# A minibinder at the exposed strands of an acetyltransferase

A phenylalanine, offering its aromatic ring from a β-strand, was the most distinctive residue of the site. It belonged to the target, a GNAT family N-acetyltransferase from an unclassified Mesorhizobium, which was paired with a helical minibinder of 73 residues.

Target sequence: MLRYVACTPSYHRHWAVADIETDRCLGLVSYHDGHIRNKRAAIGYFINPAYQSRGMATEAVSAMLDFCVDDLGLHRLQAFIDPNNTPSRKLVEKLRFGREGLLRDHLRVGGIWRDEILYALLRTGRSSSAAVPALFPERAL

Starting binder: YIGDEPSKFLMELLSDVAKTYKIGNGDPVSDEDDLKKFLKDLLKQQDIEEDVSNMSMEEVEFVLRSLIIRFFR

Backbone model:
């Protein structure tokens, strides 16, 4: 009998993106696959396509990036984006993510393998914030 | 605007997702039974064998948020 040892460094948080006037949920933003020692995580977001052209996605993702850098002290933020998802590619490029490569057959969706583009943003490329609350030292493993 | 998500916002989002991406029959999501059904339908559509019958509602909601971001981004 084999035992599986759970990976302890992964963590996530989700937020709803809501329209202030209507209080309608327009999407989600998150970070996931956190790696405490290497101070990195991946980000994710989903915005209903009808709302992507309103600047709300960019605002929401930018606020999450600020939290990841300033509050969590993360150094490297990654995004995996379908090559055909032009709105998402434009969003992360506007937020100064750099393209690092094409990952062939990186995601399986509905039984079909899809490529993804790896984008990354380094803390030094986002802001000159001097201090961030140190959440990770309190959770030393 | 970003805030902590209550279950109400998740149900509204999933109702739009079900219709837009044809999850199950596109049925609206209005209660906890609908959340479990949505998760079952989503996993089946993705050819993922996972038994969700014993998951707590907190687990169901967390997994749904994670899968929506991963699958529909």
């Amino acid at each position: 009998m084999l035992r599986y040892v759970a990976c302890t460094p992964s963590y996530h948080r989700h937020w709803a993106v809501a329209d202030i006037e209507t209080d309608r949920c327009l999407g989600l933003v998150s970070y996931h696959d956190g790696h405490i020692r290497n101070k990195r995580a991946a980000i994710g977001y989903f915005i209903n396509p009808a709302y992507q052209s309103r600047g709300m996605a960019t605002e929401a993702v930018s606020a999450m990036l600020d939290f990841c850098v300033d509050d969590l002290g993360l150094h490297r933020l990654q995004a995996f984006i379908d090559p055909n998802n032009t709105p998402s590619r434009k969003l992360v490029e506007k937020l100064r993510f750099g393209r690092e490569g094409l990952l062939r057959d990186h995601l399986r969706v509905g039984g079909i393998w899809r490529d993804e583009i790896l984008y990354a943003l380094l803390r030094t490329g986002r802001s000159s914030s001097a201090a961030v609350p140190a959440l990770f030292p309190e959770r030393a493993l | 605007y970003i805030g902590d998500e209550p279950s109400k916002f998740l149900m509204e989002l999933l109702s739009d997702v079900a219709k837009t991406y044809k999850i199950g029959n596109g049925d609206p999501v209005s209660d906890e039974d609908d959340l479990k059904k949505f998760l079952k339908d989503l996993l089946k559509q993705q050819d993922i064998e996972e038994d969700v019958s014993n998951m707590s509602m907190e687990e169901v909601e967390f997994v749904l948020r994670s899968l929506i971001i991963r699958f529909f981004r």

All structures and binding effects described here were predicted, and none was measured. Each trial applied one or more replacements to the current lead, the best design up to that point. The starting binder could not be placed reliably on the target.

## The binder's first and third helices

Trial 1 made F9S in helix 1, after which the binder was predicted to hold the target about as tightly as the current lead did. Neither the large ring of binder Phe9 nor the small hydroxyl of serine gave a dependable pose, and the replacement was dropped.

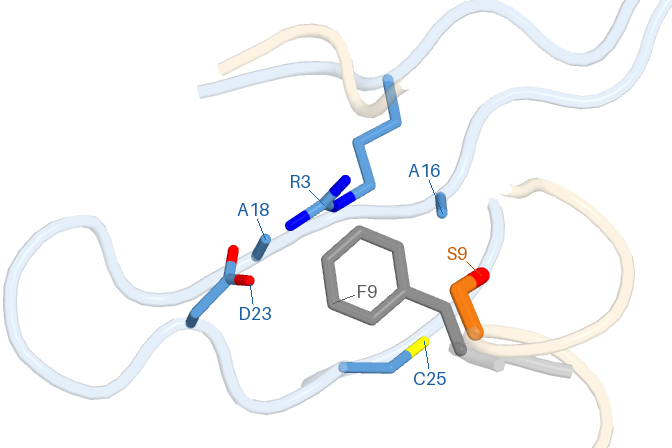
F9S is shown with the old side chain in gray, the new one in orange, and target Arg3, Ala16, Ala18, Asp23 and Cys25 in blue. The close-ups each come from a single predicted structure, whose polar contacts are dashed; the text follows the consensus of the predictions, so the two can differ.

Trial 2, E12P in the same helix, was computed to be a probably neutral change. Proline usually disturbs a helix, but with no settled interface before or after, there may have been little to lose. Binder Glu12 stayed.

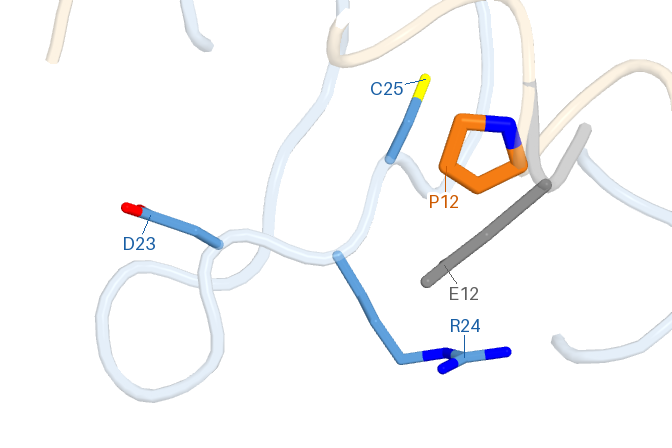
E12P is shown beside target Asp23, Arg24 and Cys25.

Trial 3 combined I2M in the opening loop, F9D in helix 1 and F62I in helix 3, and binding was expected to be weaker than the current lead's. The placement remained uncertain, so no contact explained the decline and no single replacement could be blamed. All three were discarded.

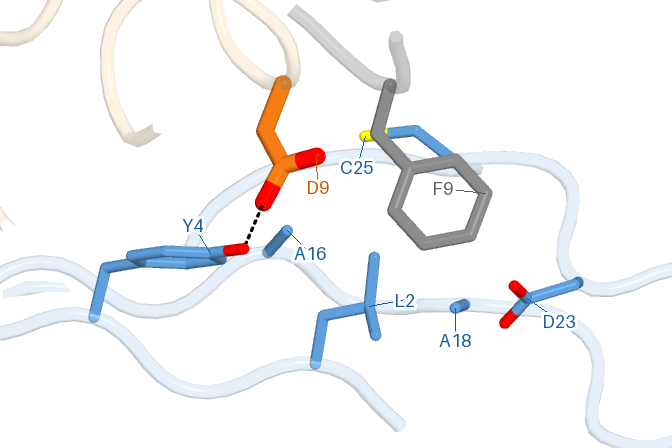
F9D is shown with target Leu2, Tyr4, Ala16, Ala18, Asp23 and Cys25.

Trial 4, S66T in helix 3, brought no predicted change from the current lead. Threonine kept the hydroxyl and added a methyl group, but the binder still lacked a defined position, and serine was retained.

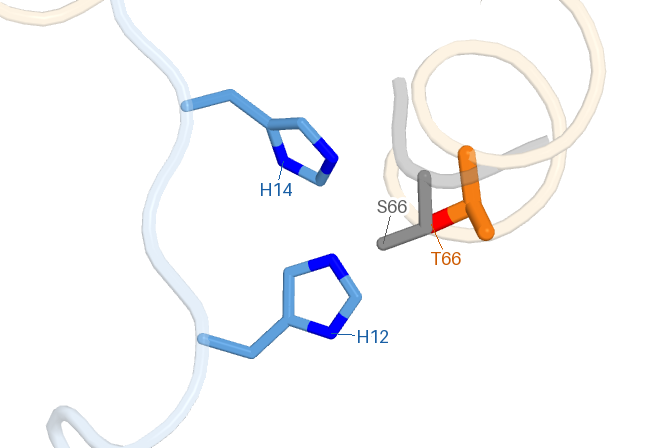
S66T is shown near target His12 and His14.

Trial 5 made F9L, after which the modelled binder held the target far more tightly than the current lead did. A defined pose emerged, with binder Leu9 resting against target Val5, Ala16 and Cys25. This patch of small, largely nonpolar side chains seemed to suit a medium-sized aliphatic partner: phenylalanine may have been too bulky, and serine and aspartate too short and polar. The variant became the current lead.

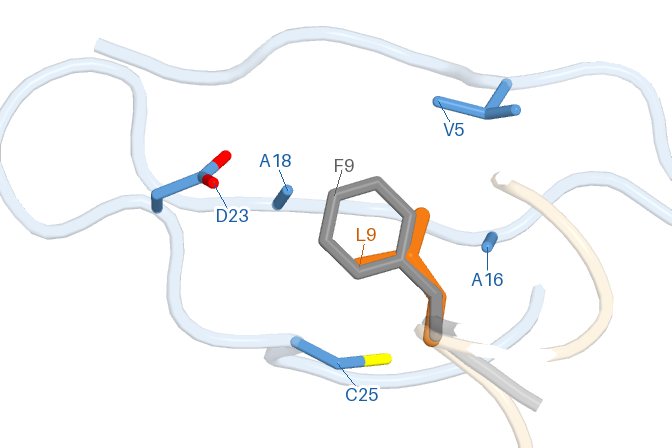
F9L is shown among target Val5, Ala16, Ala18, Asp23 and Cys25.

## The strand surface and its polar rim

Trial 6, I69D in helix 3, was predicted to give what was probably a far worse binder. Binder Ile69 had lain across target Leu28, Gly44 and Tyr45, and with aspartate the pose was no longer reliable. Burying a carboxylate on that uncharged surface would presumably strip it of water with little in return. Isoleucine stayed.

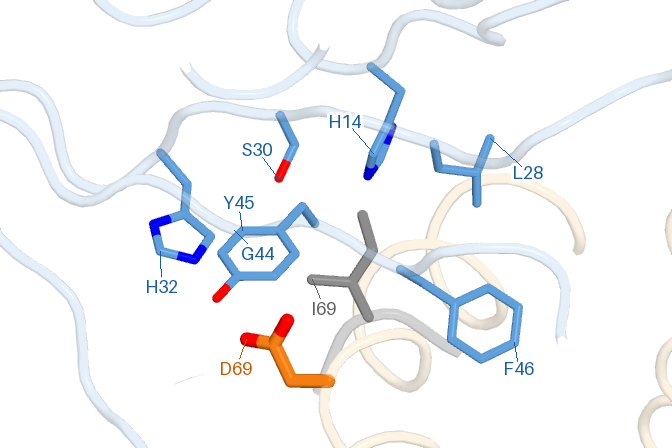
I69D, laid onto the earlier design's pose, is shown with target residues including Leu28, Gly44, Tyr45 and Phe46.

Trial 7 introduced R73Q at the binder's C-terminus, and binding was expected to be weaker than the current lead's. Binder Arg73 had formed a salt bridge with target Glu116. Glutamine instead hydrogen-bonded to the backbone of target Tyr45 and Phe80, while its own backbone bonded to target Asn85.

The pose also shifted. Binder Ile2 and Phe62 reached target Trp15 and His12, respectively, while binder Glu5 lost its salt bridge to target Arg3 and its contact with Val5, though it escaped the like charge of target Asp23. The gains apparently did not repay two lost salt bridges, and arginine was kept.

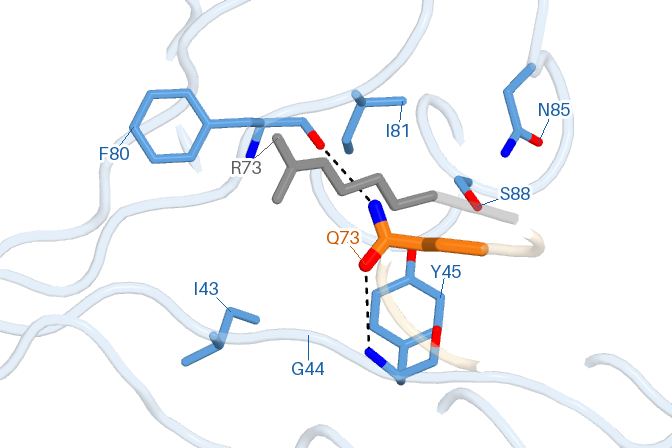
R73Q is shown with target residues including Tyr45, Phe80 and Asn85.

Trial 8, I69W, was a large predicted regression from the current lead and was rejected. The fit of binder Ile69 against target Leu28, Gly44 and Tyr45 gave way to an uncertain placement. Since tryptophan is also hydrophobic, size and shape probably mattered here as well as polarity.

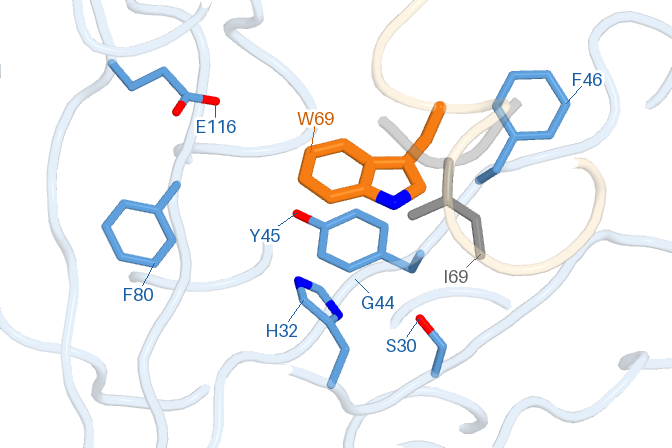
I69W is shown with target residues including His32, Gly44, Tyr45 and Phe46.

Trial 9 made Q46H, R65F and F72Y, after which the binder was predicted to hold on far more loosely than the current lead did. Binder Gln46, in helix 2, had only grazed the target loop from Val109 to Gly111. Binder Arg65, in helix 3, had lain against target Cys7, His14 and Leu28, and Phe72, in the binder's tail, against the site's phenylalanine, Phe46. The defined pose vanished, no one replacement could be held responsible, and none was kept.

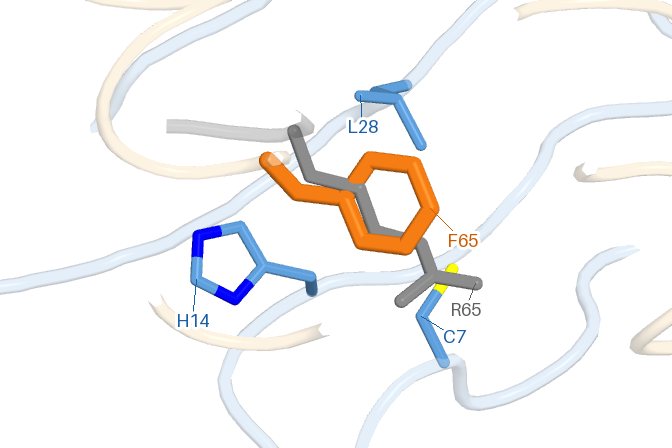
R65F is shown with target Cys7, His14 and Leu28.

Trial 10, E12R, probably made a worse binder, according to the prediction. Binder Glu12 had leaned on target Arg24, paired with its charge and hydrogen-bonded to the backbone of target Cys25. Arginine exchanged all this for a bond to the backbone of target Asp23. The lost contacts, or a positive charge brought close to target Arg24, could have accounted for the decline, and the replacement was set aside.

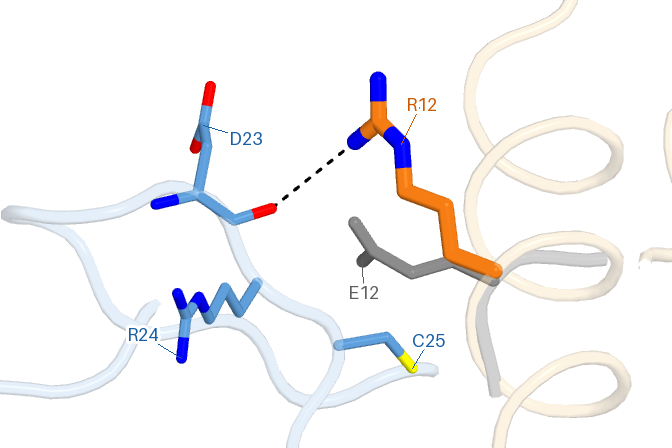
E12R is shown beside target Asp23, Arg24 and Cys25.

Trial 11 joined I48Y, S66I and I69H, and the expected binding was far weaker than the current lead's. Binder Ile48, in a loop, had made no lasting target contact, whereas binder Ser66 had hydrogen-bonded to target His14, and binder Ile69 had covered target Leu28, Gly44 and Tyr45. The variant had no dependable pose and was discarded. That fitted the earlier sensitivity of position 69, although this trial did not isolate it.

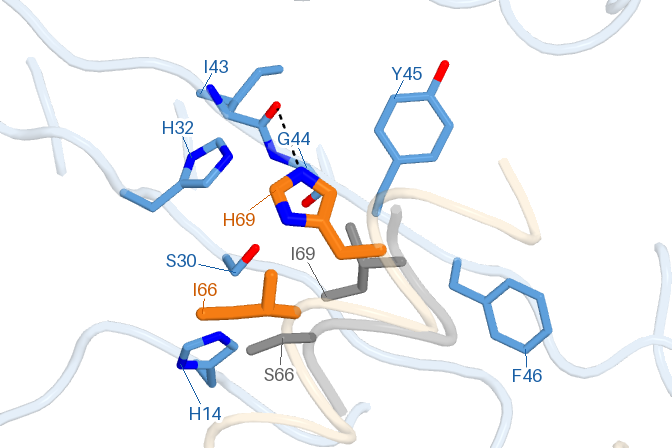
I69H and S66I are shown with target residues including His14, His32, Gly44 and Tyr45.

Trial 12, R65S, was computed to be a large step back from the current lead. The binder again lost its defined placement, plausibly because serine was too short to span target Cys7, His14 and Leu28. Arginine offers a long chain and a flat end for packing, in addition to its charge, and it remained in place.

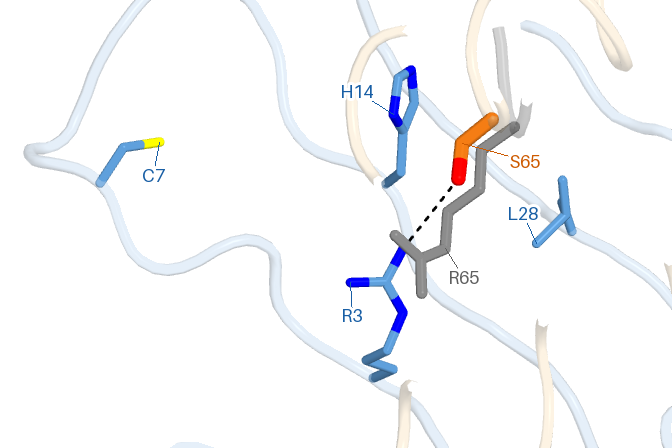
R65S is shown with target Arg3, Cys7, His14 and Leu28.

Trial 13 made E12Q, after which the binder was predicted to grip the target more tightly than the current lead did. Binder Gln12 gave up the packing and salt bridge with target Arg24, but kept the hydrogen bond to the backbone of target Cys25 and added one to that of Asp23. An amide can both donate and accept hydrogen bonds, which probably suited this stretch of exposed backbone. Loss of the salt bridge was therefore unlikely to be the whole explanation for E12R. The variant became the current lead.

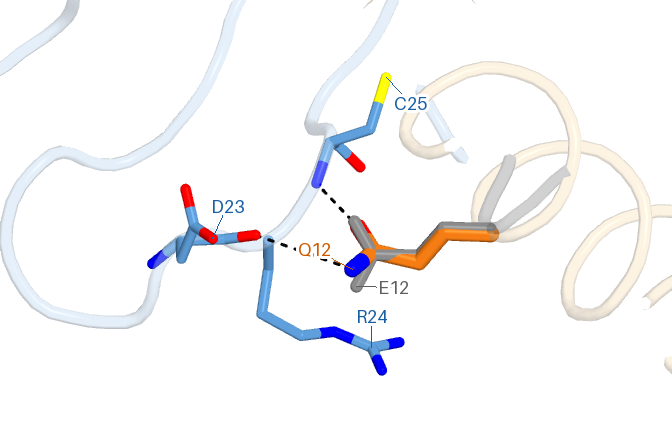
E12Q is shown beside target Asp23, Arg24 and Cys25.

## Around target Phe46 and the Gly110 loop

Trial 14, I68L in helix 3, was modelled as a probably better binder. Binder Ile68 had touched target Phe46, whereas leucine reached both Phe46 and Leu28. Elsewhere, binder Val17 met target Pro49 and binder Phe71 met target Leu107, while binder Ser66 lost its hydrogen bond to target His14. Moving the side-chain branch one carbon outward seemed to let the nonpolar surfaces fit more closely, and the replacement was carried forward.

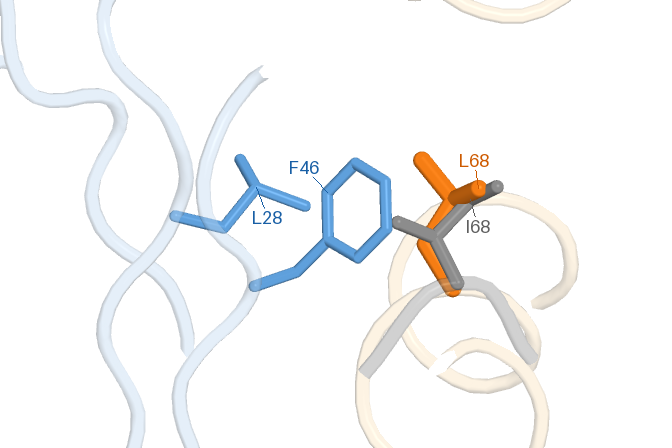
I68L is shown with target Leu28 and Phe46.

Trial 15 combined Q45R in helix 2, D47K in the following loop and S66D in helix 3, and binding was expected to be stronger than the current lead's. Binder Lys47 settled against target Gly110, where aspartate had only brushed Gly110 and Gly111. Binder Arg45 lost glutamine's faint touch on target Gly110, and binder position 66 still only skimmed target His14, which binder Ile69 now contacted. Closer packing or the altered charges may have helped, but the credit could not be divided. All three replacements entered the current lead.

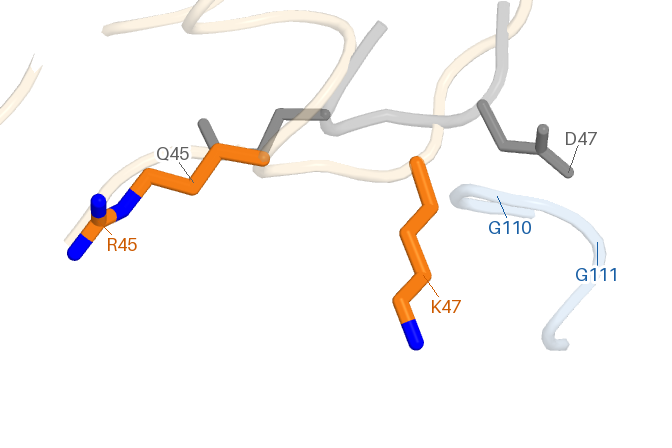
D47K and Q45R are shown near target Gly110 and Gly111.

## Helix 3 beside target Cys7 and His14

Trial 16, R65K, was a large predicted regression from the current lead. Lysine preserved the positive charge and the contacts with target Cys7, His14 and Leu28, and even added a hydrogen bond to the Cys7 backbone. Binder Ile69 lost touch with target Tyr45, but that hardly explained so large a decline. Charge alone appeared insufficient, and arginine stayed.

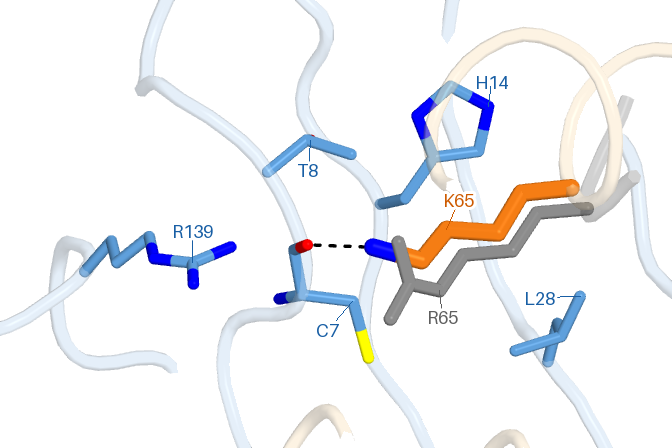
R65K is shown with target Cys7, Thr8, His14, Leu28 and Arg139.

Trial 17 made E58L in helix 3, after which the modelled binder held on about as tightly as the current lead did. Neither side chain kept up a contact with the target, which probably explained the indifference. Glutamate was retained.

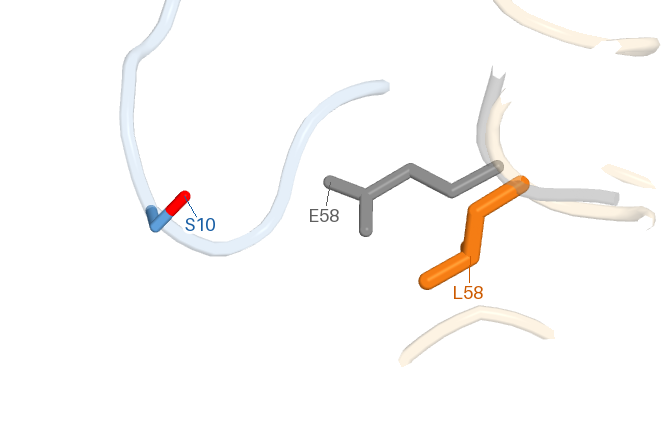
E58L is shown with target Ser10.

Trial 18, R65M, was predicted to yield a probably far worse binder and was not adopted. Methionine still lay against target Cys7, His14 and Leu28, and binder Glu58 gained a contact with target Pro9, so the contacts did not explain the loss. Taken with serine and lysine, the result suggested a role for arginine's flat guanidinium group that neither a charge nor a long chain could fill.

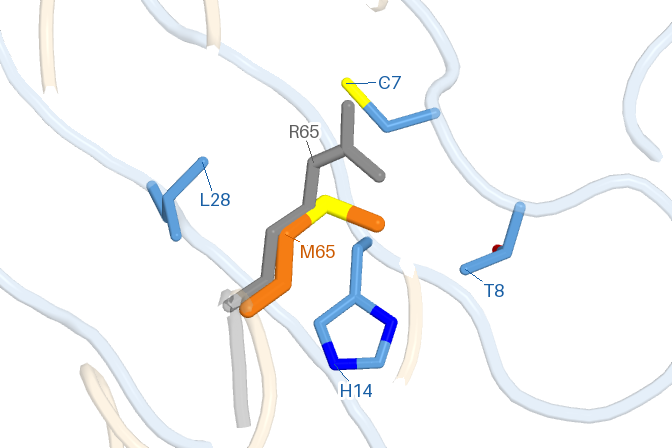
R65M is shown with target Cys7, Thr8, His14 and Leu28.

## The interface as a whole

The best design was that of trial 15, carrying F9L, E12Q, Q45R, D47K, S66D and I68L. It had a confidently modelled interface and was predicted to bind far better than the starting binder.

Final binder: YIGDEPSKLLMQLLSDVAKTYKIGNGDPVSDEDDLKKFLKDLLKRQKIEEDVSNMSMEEVEFVLRDLLIRFFR

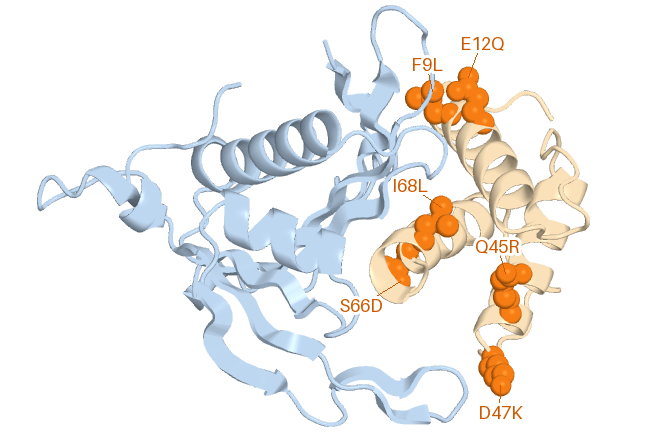
The final complex is shown with the target in pale blue, the binder in pale orange, and the side chains that differ from the start as orange spheres.

On the binder's helix 1, the predictions favored leucine at position 9, a medium aliphatic side chain for target Val5, Ala16, Ala18 and Cys25. At position 12 they preferred a neutral amide, whose bond to the backbone of target Cys25 persisted in the final model. On helix 3 they favored arginine at 65 against target Cys7, His14 and Leu28, leucine at 68 between target Leu28 and Phe46, and isoleucine at 69 over target Gly44 and Tyr45.

Binder Leu13, Val17 and Phe72 completed the nonpolar surround of target Phe46, although none was tested alone. Binder Arg45, Lys47 and Asp66 were favored only as a set. Arginine was preferred to glutamine at 73, even though its salt bridge was not among the final contacts.

The predictions argued against arginine at binder position 12, a charged or bulky side chain at 69, and even close substitutes for Arg65. Adding hydrophobicity at 58, away from steady contact with the target, brought no predicted benefit.